# Editing a minibinder against a bacterial transposase

The target, a bacterial transposase IS200-like domain-containing protein: MNTKTRYNPDKHHRRTIRMCGYDYAQEGLYFVTVCCRDRACLFGEIVDGEMILNPAGRMVEKCWLDIPKHFPHAVLHDYIIMPNHVHGIIELTDVVAGATNVRAKNFSPLQFRSPSKTIGSIVRGFKIGVTKWMRQNTDTFPVWQRNYYEHIIRNAESYGNIAEYIITNTARWQDDNLYIRINT

The starting 64-residue minibinder: SSLEQLYYEFHHQIIMNKGKNSKEWLEEQRKKAKKLYEESGGDKESKKIFKDVEKLVEKYLKKQ

Structure prediction before any mutation:
């Protein structure tokens, strides 16, 4: 049986226990929203309730999916690339969790990234990668609103609600059209 | 801006609670947004954000 439930009290609780003796103030699940400047729809459009990524949107998705390559303690959960923003769940784990840690990013071959393990550093690294591509391939600058928005996910109910929101975000527009006609 | 920050924090809370936030909490957010909107001087951008907050408040009050 394959379940869509990604919040597992045994897994997340045992994750901390598995790393006994370590104080990881940054561990946890984070709901993140990153917005384009002026709410500009840079990444594509929604057609019939479906998100259609343009080349910039596909690059944004690539940069998002590359986060664990640059930040080995980051585990990606559900995410969505919308025309003018990104939503996602990022899990920060114990970096000492195993010999499989990838440290190429931690050797800072580029000086534009923070060496910190915080969610803020991860989001900044993601934004920088997208901005670099946009400067090389478009006339768009700046790309992002200066700030981003995050919230620590503290229980299974909130996690489920956020994940459902992300998964159904574009399908919800199509369903809303049908439901409006039916549920008036 | 402070109003924009309130909007996104508000939106996150709605998502996390699946819109089951109390009527009292929803009205409190509307009041906070109105105050911040008035403090901003009421420019066009702030007016749009304030209207977005009001729309969300009304949407979720109806679900109560």
């Amino acid at each position: 049986m394959n379940t869509k439930t990604r919040y597992n009290p045994d897994k997340h609780h045992r994750r901390t226990i598995r790393m006994c003796g370590y104080d990881y103030a940054q561990e946890g699940l984070y709901f993140v929203t990153v917005c384009c400047r002026d709410r500009a729809c840079l990444f594509g459009e929604i057609v019939d309730g479906e998100m259609i990524l343009n080349p910039a949107g596909r690059m944004v998705e690539k940069c998002w999916l590359d986060i664990p390559k640059h930040f080995p303690h980051a585990v990606l959960h559900d995410y969505i690339i919308m025309p003018n923003h990104v939503h996602g769940i990022i899990e920060l784990t114990d970096v000492v969790a195993g010999a499989t840690n990838v440290r190429a990013k931690n050797f800072s071959p580029l000086q534009f990234r923070s060496p910190s393990k915080t969610i803020g550093s991860i989001v900044r690294g993601f934004k920088i990668g997208v901005t670099k591509w946009m400067r090389q391939n478009t006339d768009t600058f700046p790309v992002w609103q200066r700030n981003y928005y995050e919230h620590i996910i503290r229980n299974a109910e909130s996690y489920g609600n956020i994940a459902e929101y992300i998964i159904t975000n574009t399908a919800r527009w199509q369903d809303d059209n049908l439901y409006i006609r039916i549920n008036t | 801006s402070s109003l924009e920050q309130l909007y996104y924090e508000f939106h996150h809370q709605i998502i996390m609670n699946k819109g089951k936030n109390s009527k009292e909490w929803l009205e409190e957010q509307r009041k906070k947004a109105k105050k911040l909107y008035e403090e901003s001087g009421g420019d066009k951008e702030s007016k749009k954000i304030f209207k977005d907050v009001e729309k969300l408040v009304e949407k979720y009050l109806k679900k109560q």

The binder's first helix lies across a largely nonpolar site formed by target Phe31, Cys35, Tyr149, His151, Ile162 and Tyr165. From the third helix, binder Asp52 forms a salt bridge with target Arg39.

Every structure here is modelled, and every effect on binding is computed from those models rather than measured. Each variant edits the baseline, meaning the best binder so far.

## The first helix and its adjoining loop

Problem: What happens with valine in place of Gln5, leucine in place of His11 and tyrosine in place of Ile15?

Solution: Predicted binding is about level, so the baseline stays. The binder sits differently, however. Ile15 lay against target Phe31, Ile162 and Tyr165, whereas Tyr15 lies by target Thr33, Cys35 and Tyr149. Binder Leu11 also meets that tyrosine, while Val5 grazes target Tyr165.

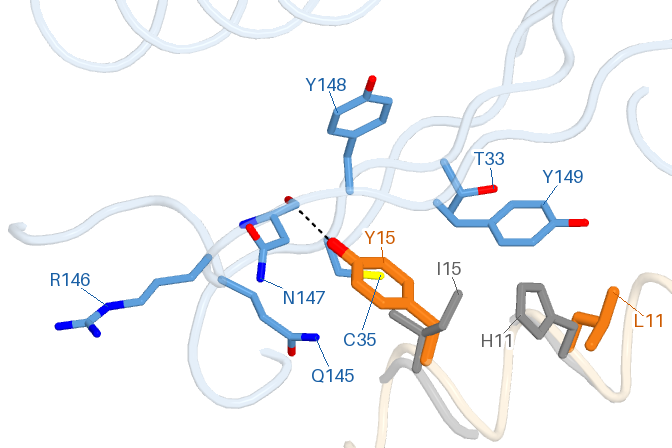
Tyrosine in place of Ile15 and leucine in place of His11 near target Cys35 and Tyr149, with the old binder overlaid on the new pose (old side chains gray, new orange, target blue). These views use one predicted model apiece and draw its polar contacts as dashes; the description keeps to bonds found in a majority of the models.

Problem: What follows from glutamate in place of Met16 and arginine in place of Lys18?

Solution: The pair is predicted to diminish binding sharply. Met16 rests on target His151 and Ile162, and Lys18 pairs with target Glu164. The variant cannot be placed reliably, but a charge beside nonpolar Ile162 may be costly.

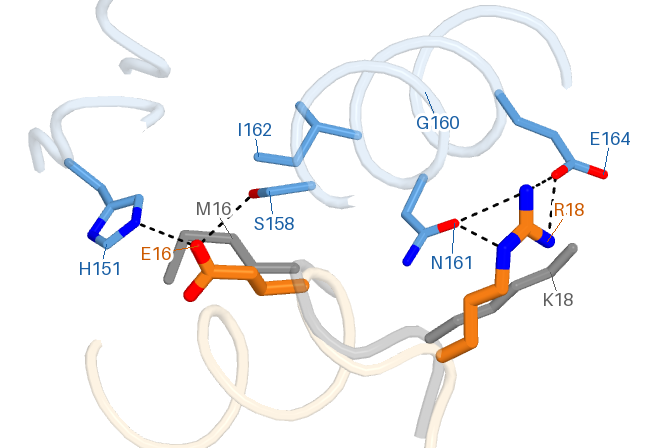
Glutamate in place of Met16 and arginine in place of Lys18, with target His151, Ile162 and Glu164.

Problem: How does the binder fare with valine in place of Gln13 and serine in place of Lys18?

Solution: These edits are predicted to diminish binding and leave the pose uncertain. Gln13 only brushes target His151. Serine cannot keep the loop's salt bridge to target Glu164, and valine suits helices poorly, so either could contribute.

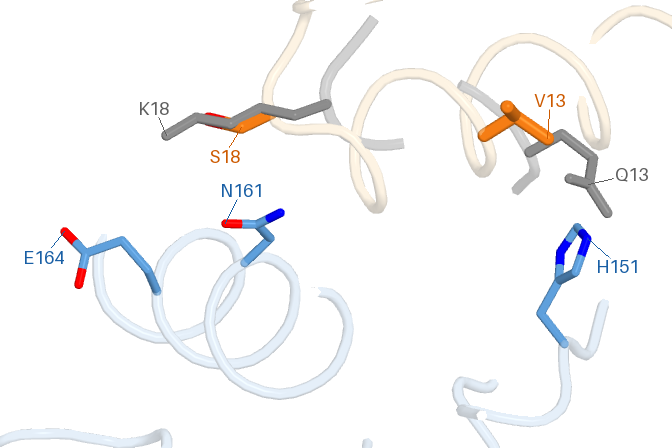
Serine in place of Lys18 and valine in place of Gln13, with target His151, Asn161 and Glu164.

Problem: What about leucine in place of Tyr8 and lysine in place of His11?

Solution: Predicted binding is greatly diminished, with no dependable pose. Tyr8 covers target Cys35 and Tyr149, while His11 merely skims target Tyr165. Losing the tyrosine ring is a plausible cause, though it is not tested alone.

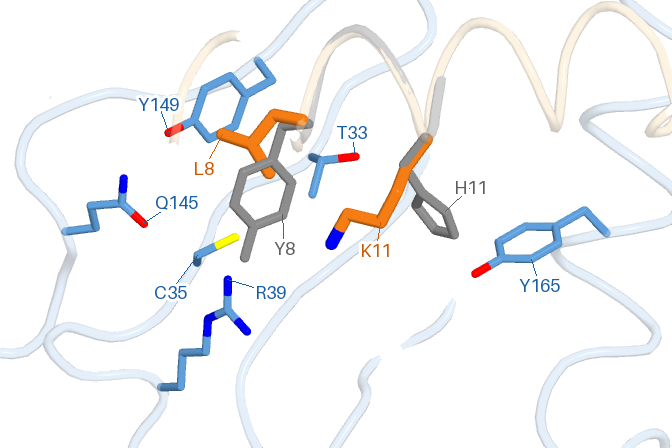
Leucine in place of Tyr8 and lysine in place of His11, overlaid on the earlier pose, with target Cys35, Tyr149 and Tyr165.

Problem: What comes of aspartate in place of Glu4 and glutamine in place of His12?

Solution: Together they are predicted to diminish binding, and the binder's placement becomes unclear. Glu4 hydrogen-bonds to target Gln145, which the shorter aspartate may not reach. His12 hydrogen-bonds to target Thr33 and nestles against target Phe31 and Tyr149. Glutamine can form hydrogen bonds but lacks the ring.

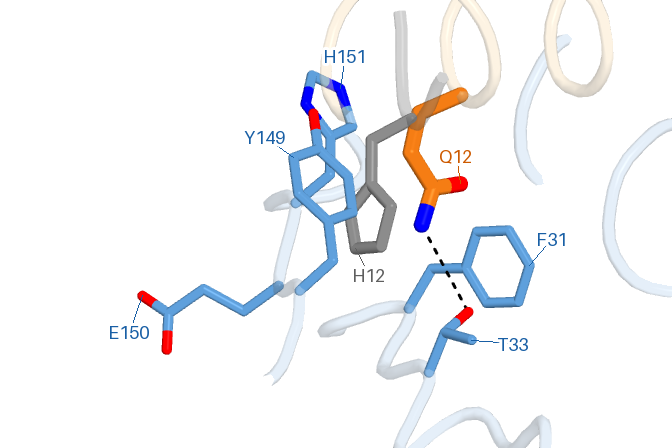
Glutamine in place of His12, with target Phe31, Thr33 and Tyr149.

Problem: What is the effect of aspartate in place of Tyr7, isoleucine in place of His11 and leucine in place of Asn17?

Solution: The trio is predicted to diminish binding severely. The original residues make only glancing contact with target Arg39, Tyr165 and Asn161, respectively, and the variant has no trustworthy pose. The contacts do not explain the loss.

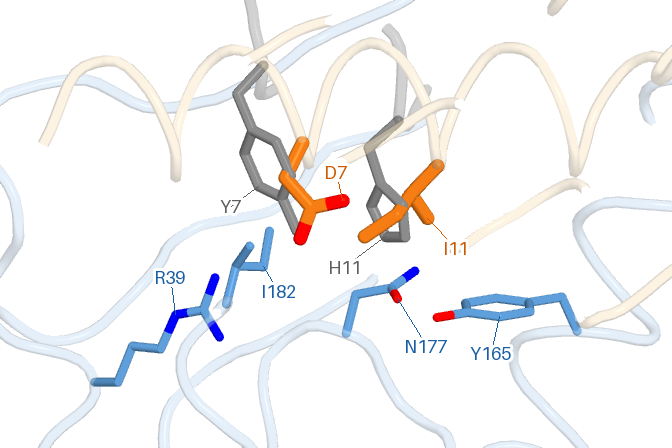
Aspartate in place of Tyr7 and isoleucine in place of His11, with target Arg39, Tyr165 and Asn177.

## Around the end of the first helix

Problem: What happens with alanine in place of Met16, valine in place of Asn21 and lysine in place of Glu38?

Solution: Predicted binding is essentially unchanged, and the edits are not kept. Ala16 still meets target His151 and Ile162, and its backbone hydrogen-bonds to target Ser158 as well as Asn161. Methionine's length therefore seems dispensable. Binder positions 21 and 38 make no lasting target contact.

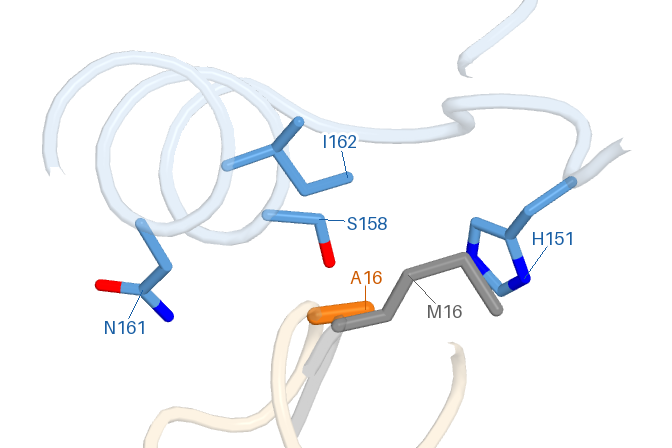
Alanine in place of Met16, with target His151, Ser158, Asn161 and Ile162.

Problem: What does leucine in place of Met16 do alone?

Solution: It is predicted to diminish binding, and no reliable pose emerges. Leucine's branched side chain may fit poorly against target His151 and Ile162, where flexible methionine and small alanine are both accommodated.

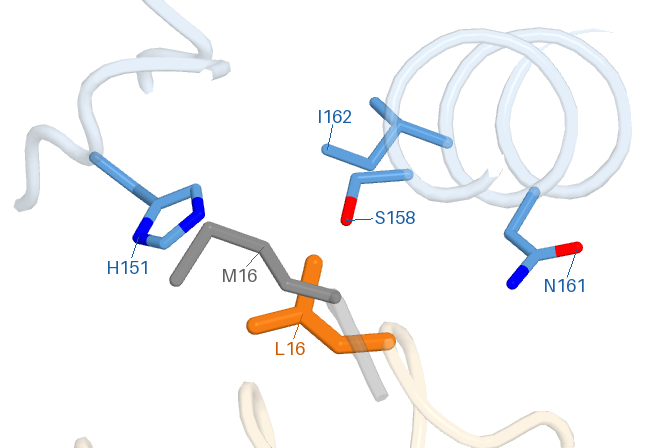
Leucine in place of Met16, with target His151 and Ile162.

Problem: What about methionine in place of both Gln13 and Lys18?

Solution: Predicted binding diminishes steeply. Gln13 has little contact with target His151 to lose, while Lys18 gives up its charge pairing with target Glu164. Without a settled pose, the cause remains unclear.

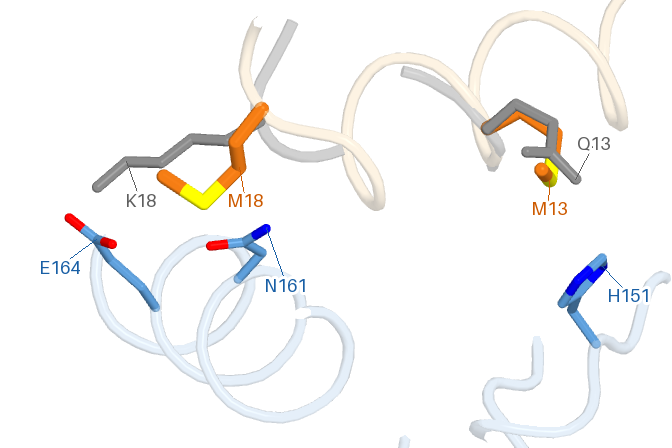
Methionine in place of Lys18 and Gln13, overlaid on the earlier pose, with target His151, Asn161 and Glu164.

Problem: What does glycine in place of Lys18 do alone?

Solution: This edit is predicted to boost binding and enters the baseline. The salt bridge to target Glu164 disappears and contact with target Asn161 becomes faint, so contacts do not explain the gain. Glycine may let the loop adopt a backbone shape that other residues resist. Losing the bridge is thus unlikely to account by itself for the earlier setbacks.

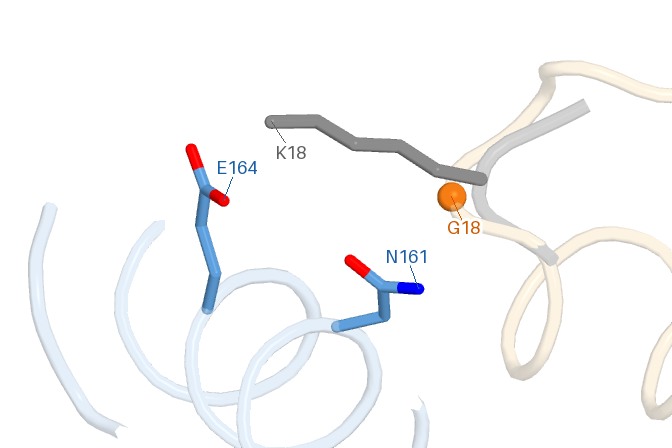
Glycine in place of Lys18, with target Asn161 and Glu164.

## The central face and the third helix

Problem: How does the binder fare with arginine in place of His11 and glutamate in place of Gln13?

Solution: A boost in binding is predicted, and both edits carry forward. Where His11 only skimmed target Tyr165, Arg11 hydrogen-bonds to it, forms a salt bridge with target Asp176 and leans on target Leu178. Elsewhere, binder Gln5 gains contact with target Tyr149, and the backbone of binder Asp52 bonds to target Asn177. Glu13 stays marginal, so arginine's reach and charge are the likelier explanation, though neither edit is isolated.

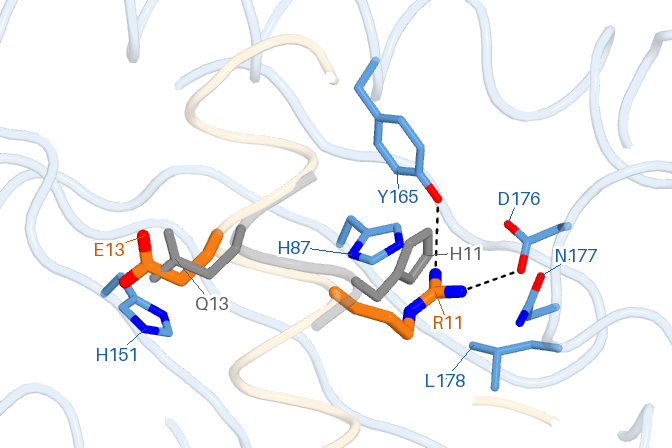
Arginine in place of His11 and glutamate in place of Gln13, with target His151, Tyr165, Asp176 and Leu178.

Problem: What follows from aspartate in place of Glu9, alanine in place of Met16 and alanine in place of Val57?

Solution: The combination is predicted to boost binding and becomes the baseline. Ala16 preserves methionine's contacts, Asp9 loses Glu9's hold on target His151, and Ala57 has no steady target partner. Binder Glu4 gains a hydrogen bond to target Tyr149, while binder Tyr8 and His12 shed some contacts. These mixed changes single out no cause.

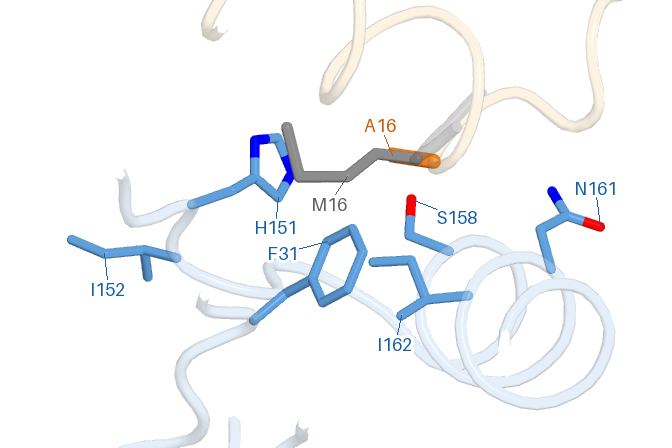
Alanine in place of Met16, with target Phe31, His151, Ser158 and Ile162.

Problem: What comes of valine in place of Ile14 and asparagine in place of Ile49?

Solution: They are predicted to boost binding, and both are kept. Neither position consistently touches the target, before or after. Yet binder Tyr7, Tyr8 and Arg11 gain hydrogen bonds to target Asn177, Gln145 and His87, respectively, perhaps because the helices settle differently.

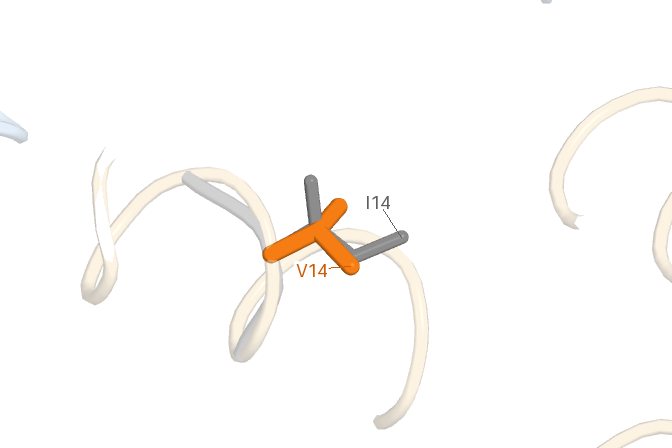
Valine in place of Ile14, with no target residue near enough to draw.

Problem: What is the effect of arginine in place of Tyr8 and glycine in place of Lys48?

Solution: Binding is predicted to diminish greatly, so the baseline stands. Tyr8 fits against target Thr33, Cys35, Tyr149 and Leu178, a patch probably ill suited to a charge. Glycine removes a like charge near target Arg39 but may loosen the third helix. The variant's pose is unresolved.

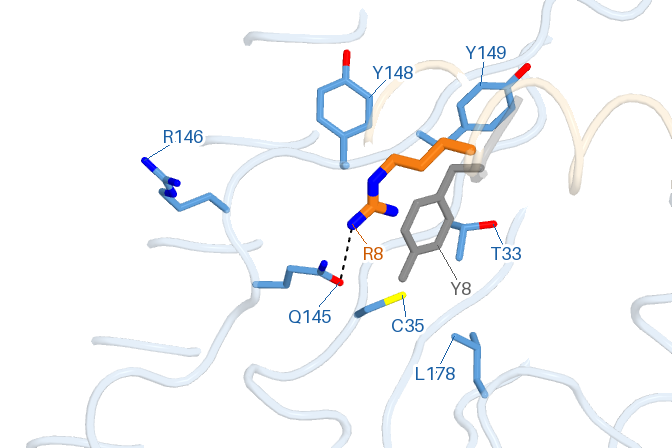
Arginine in place of Tyr8, with target Thr33, Cys35, Tyr149 and Leu178.

Problem: What happens with phenylalanine in place of His12 and serine in place of Gly18?

Solution: This pair is predicted to diminish binding sharply and is dropped. Phe12 keeps histidine's neighbors but cannot hydrogen-bond to target Thr33. Binder Tyr7 also loses its bond to target Asn177, and binder Tyr8 its contact with Thr33. Ser18, like glycine, just grazes target Asn161, but may restrict the loop.

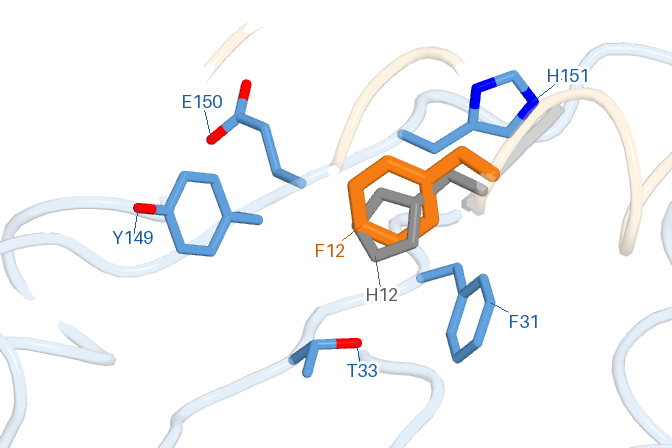
Phenylalanine in place of His12, with target Phe31, Thr33 and Tyr149.

## The whole interface

The best design, predicted to bind far better than the start and with a confidently modelled interface: SSLEQLYYDFRHEVIANGGKNSKEWLEEQRKKAKKLYEESGGDKESKKNFKDVEKLAEKYLKKQ

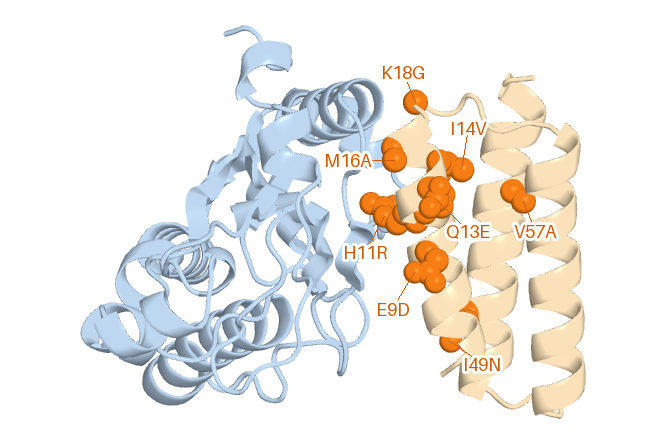
The final complex, with the target pale blue, the binder pale orange and side chains that differ from the start as orange spheres.

The retained edits are Asp9, Arg11, Glu13, Val14, Ala16, Gly18, Asn49 and Ala57. Several have no steady target contact, so any benefit from them is probably indirect.

The predictions favor a first helix that combines nonpolar packing with well-placed hydrogen bonds. Binder Tyr8 and His12 supply rings that also bond to target Gln145 and Thr33. Binder Ile15 covers target Phe31, Ile162 and Tyr165, and a small alanine suffices at position 16. At position 11, they favor a long, positive side chain that reaches target His87, Tyr165 and Asp176, and in the loop at 18 they favor glycine. Binder Glu4, Tyr7 and Asp52 add polar contacts around this core.

The predictions argue against leucine at binder position 16. With less certainty, because the edits come in combinations, they also discourage a charge there, leucine or arginine in place of Tyr8, and replacements for His12 that lack either its ring or its hydrogen bonding.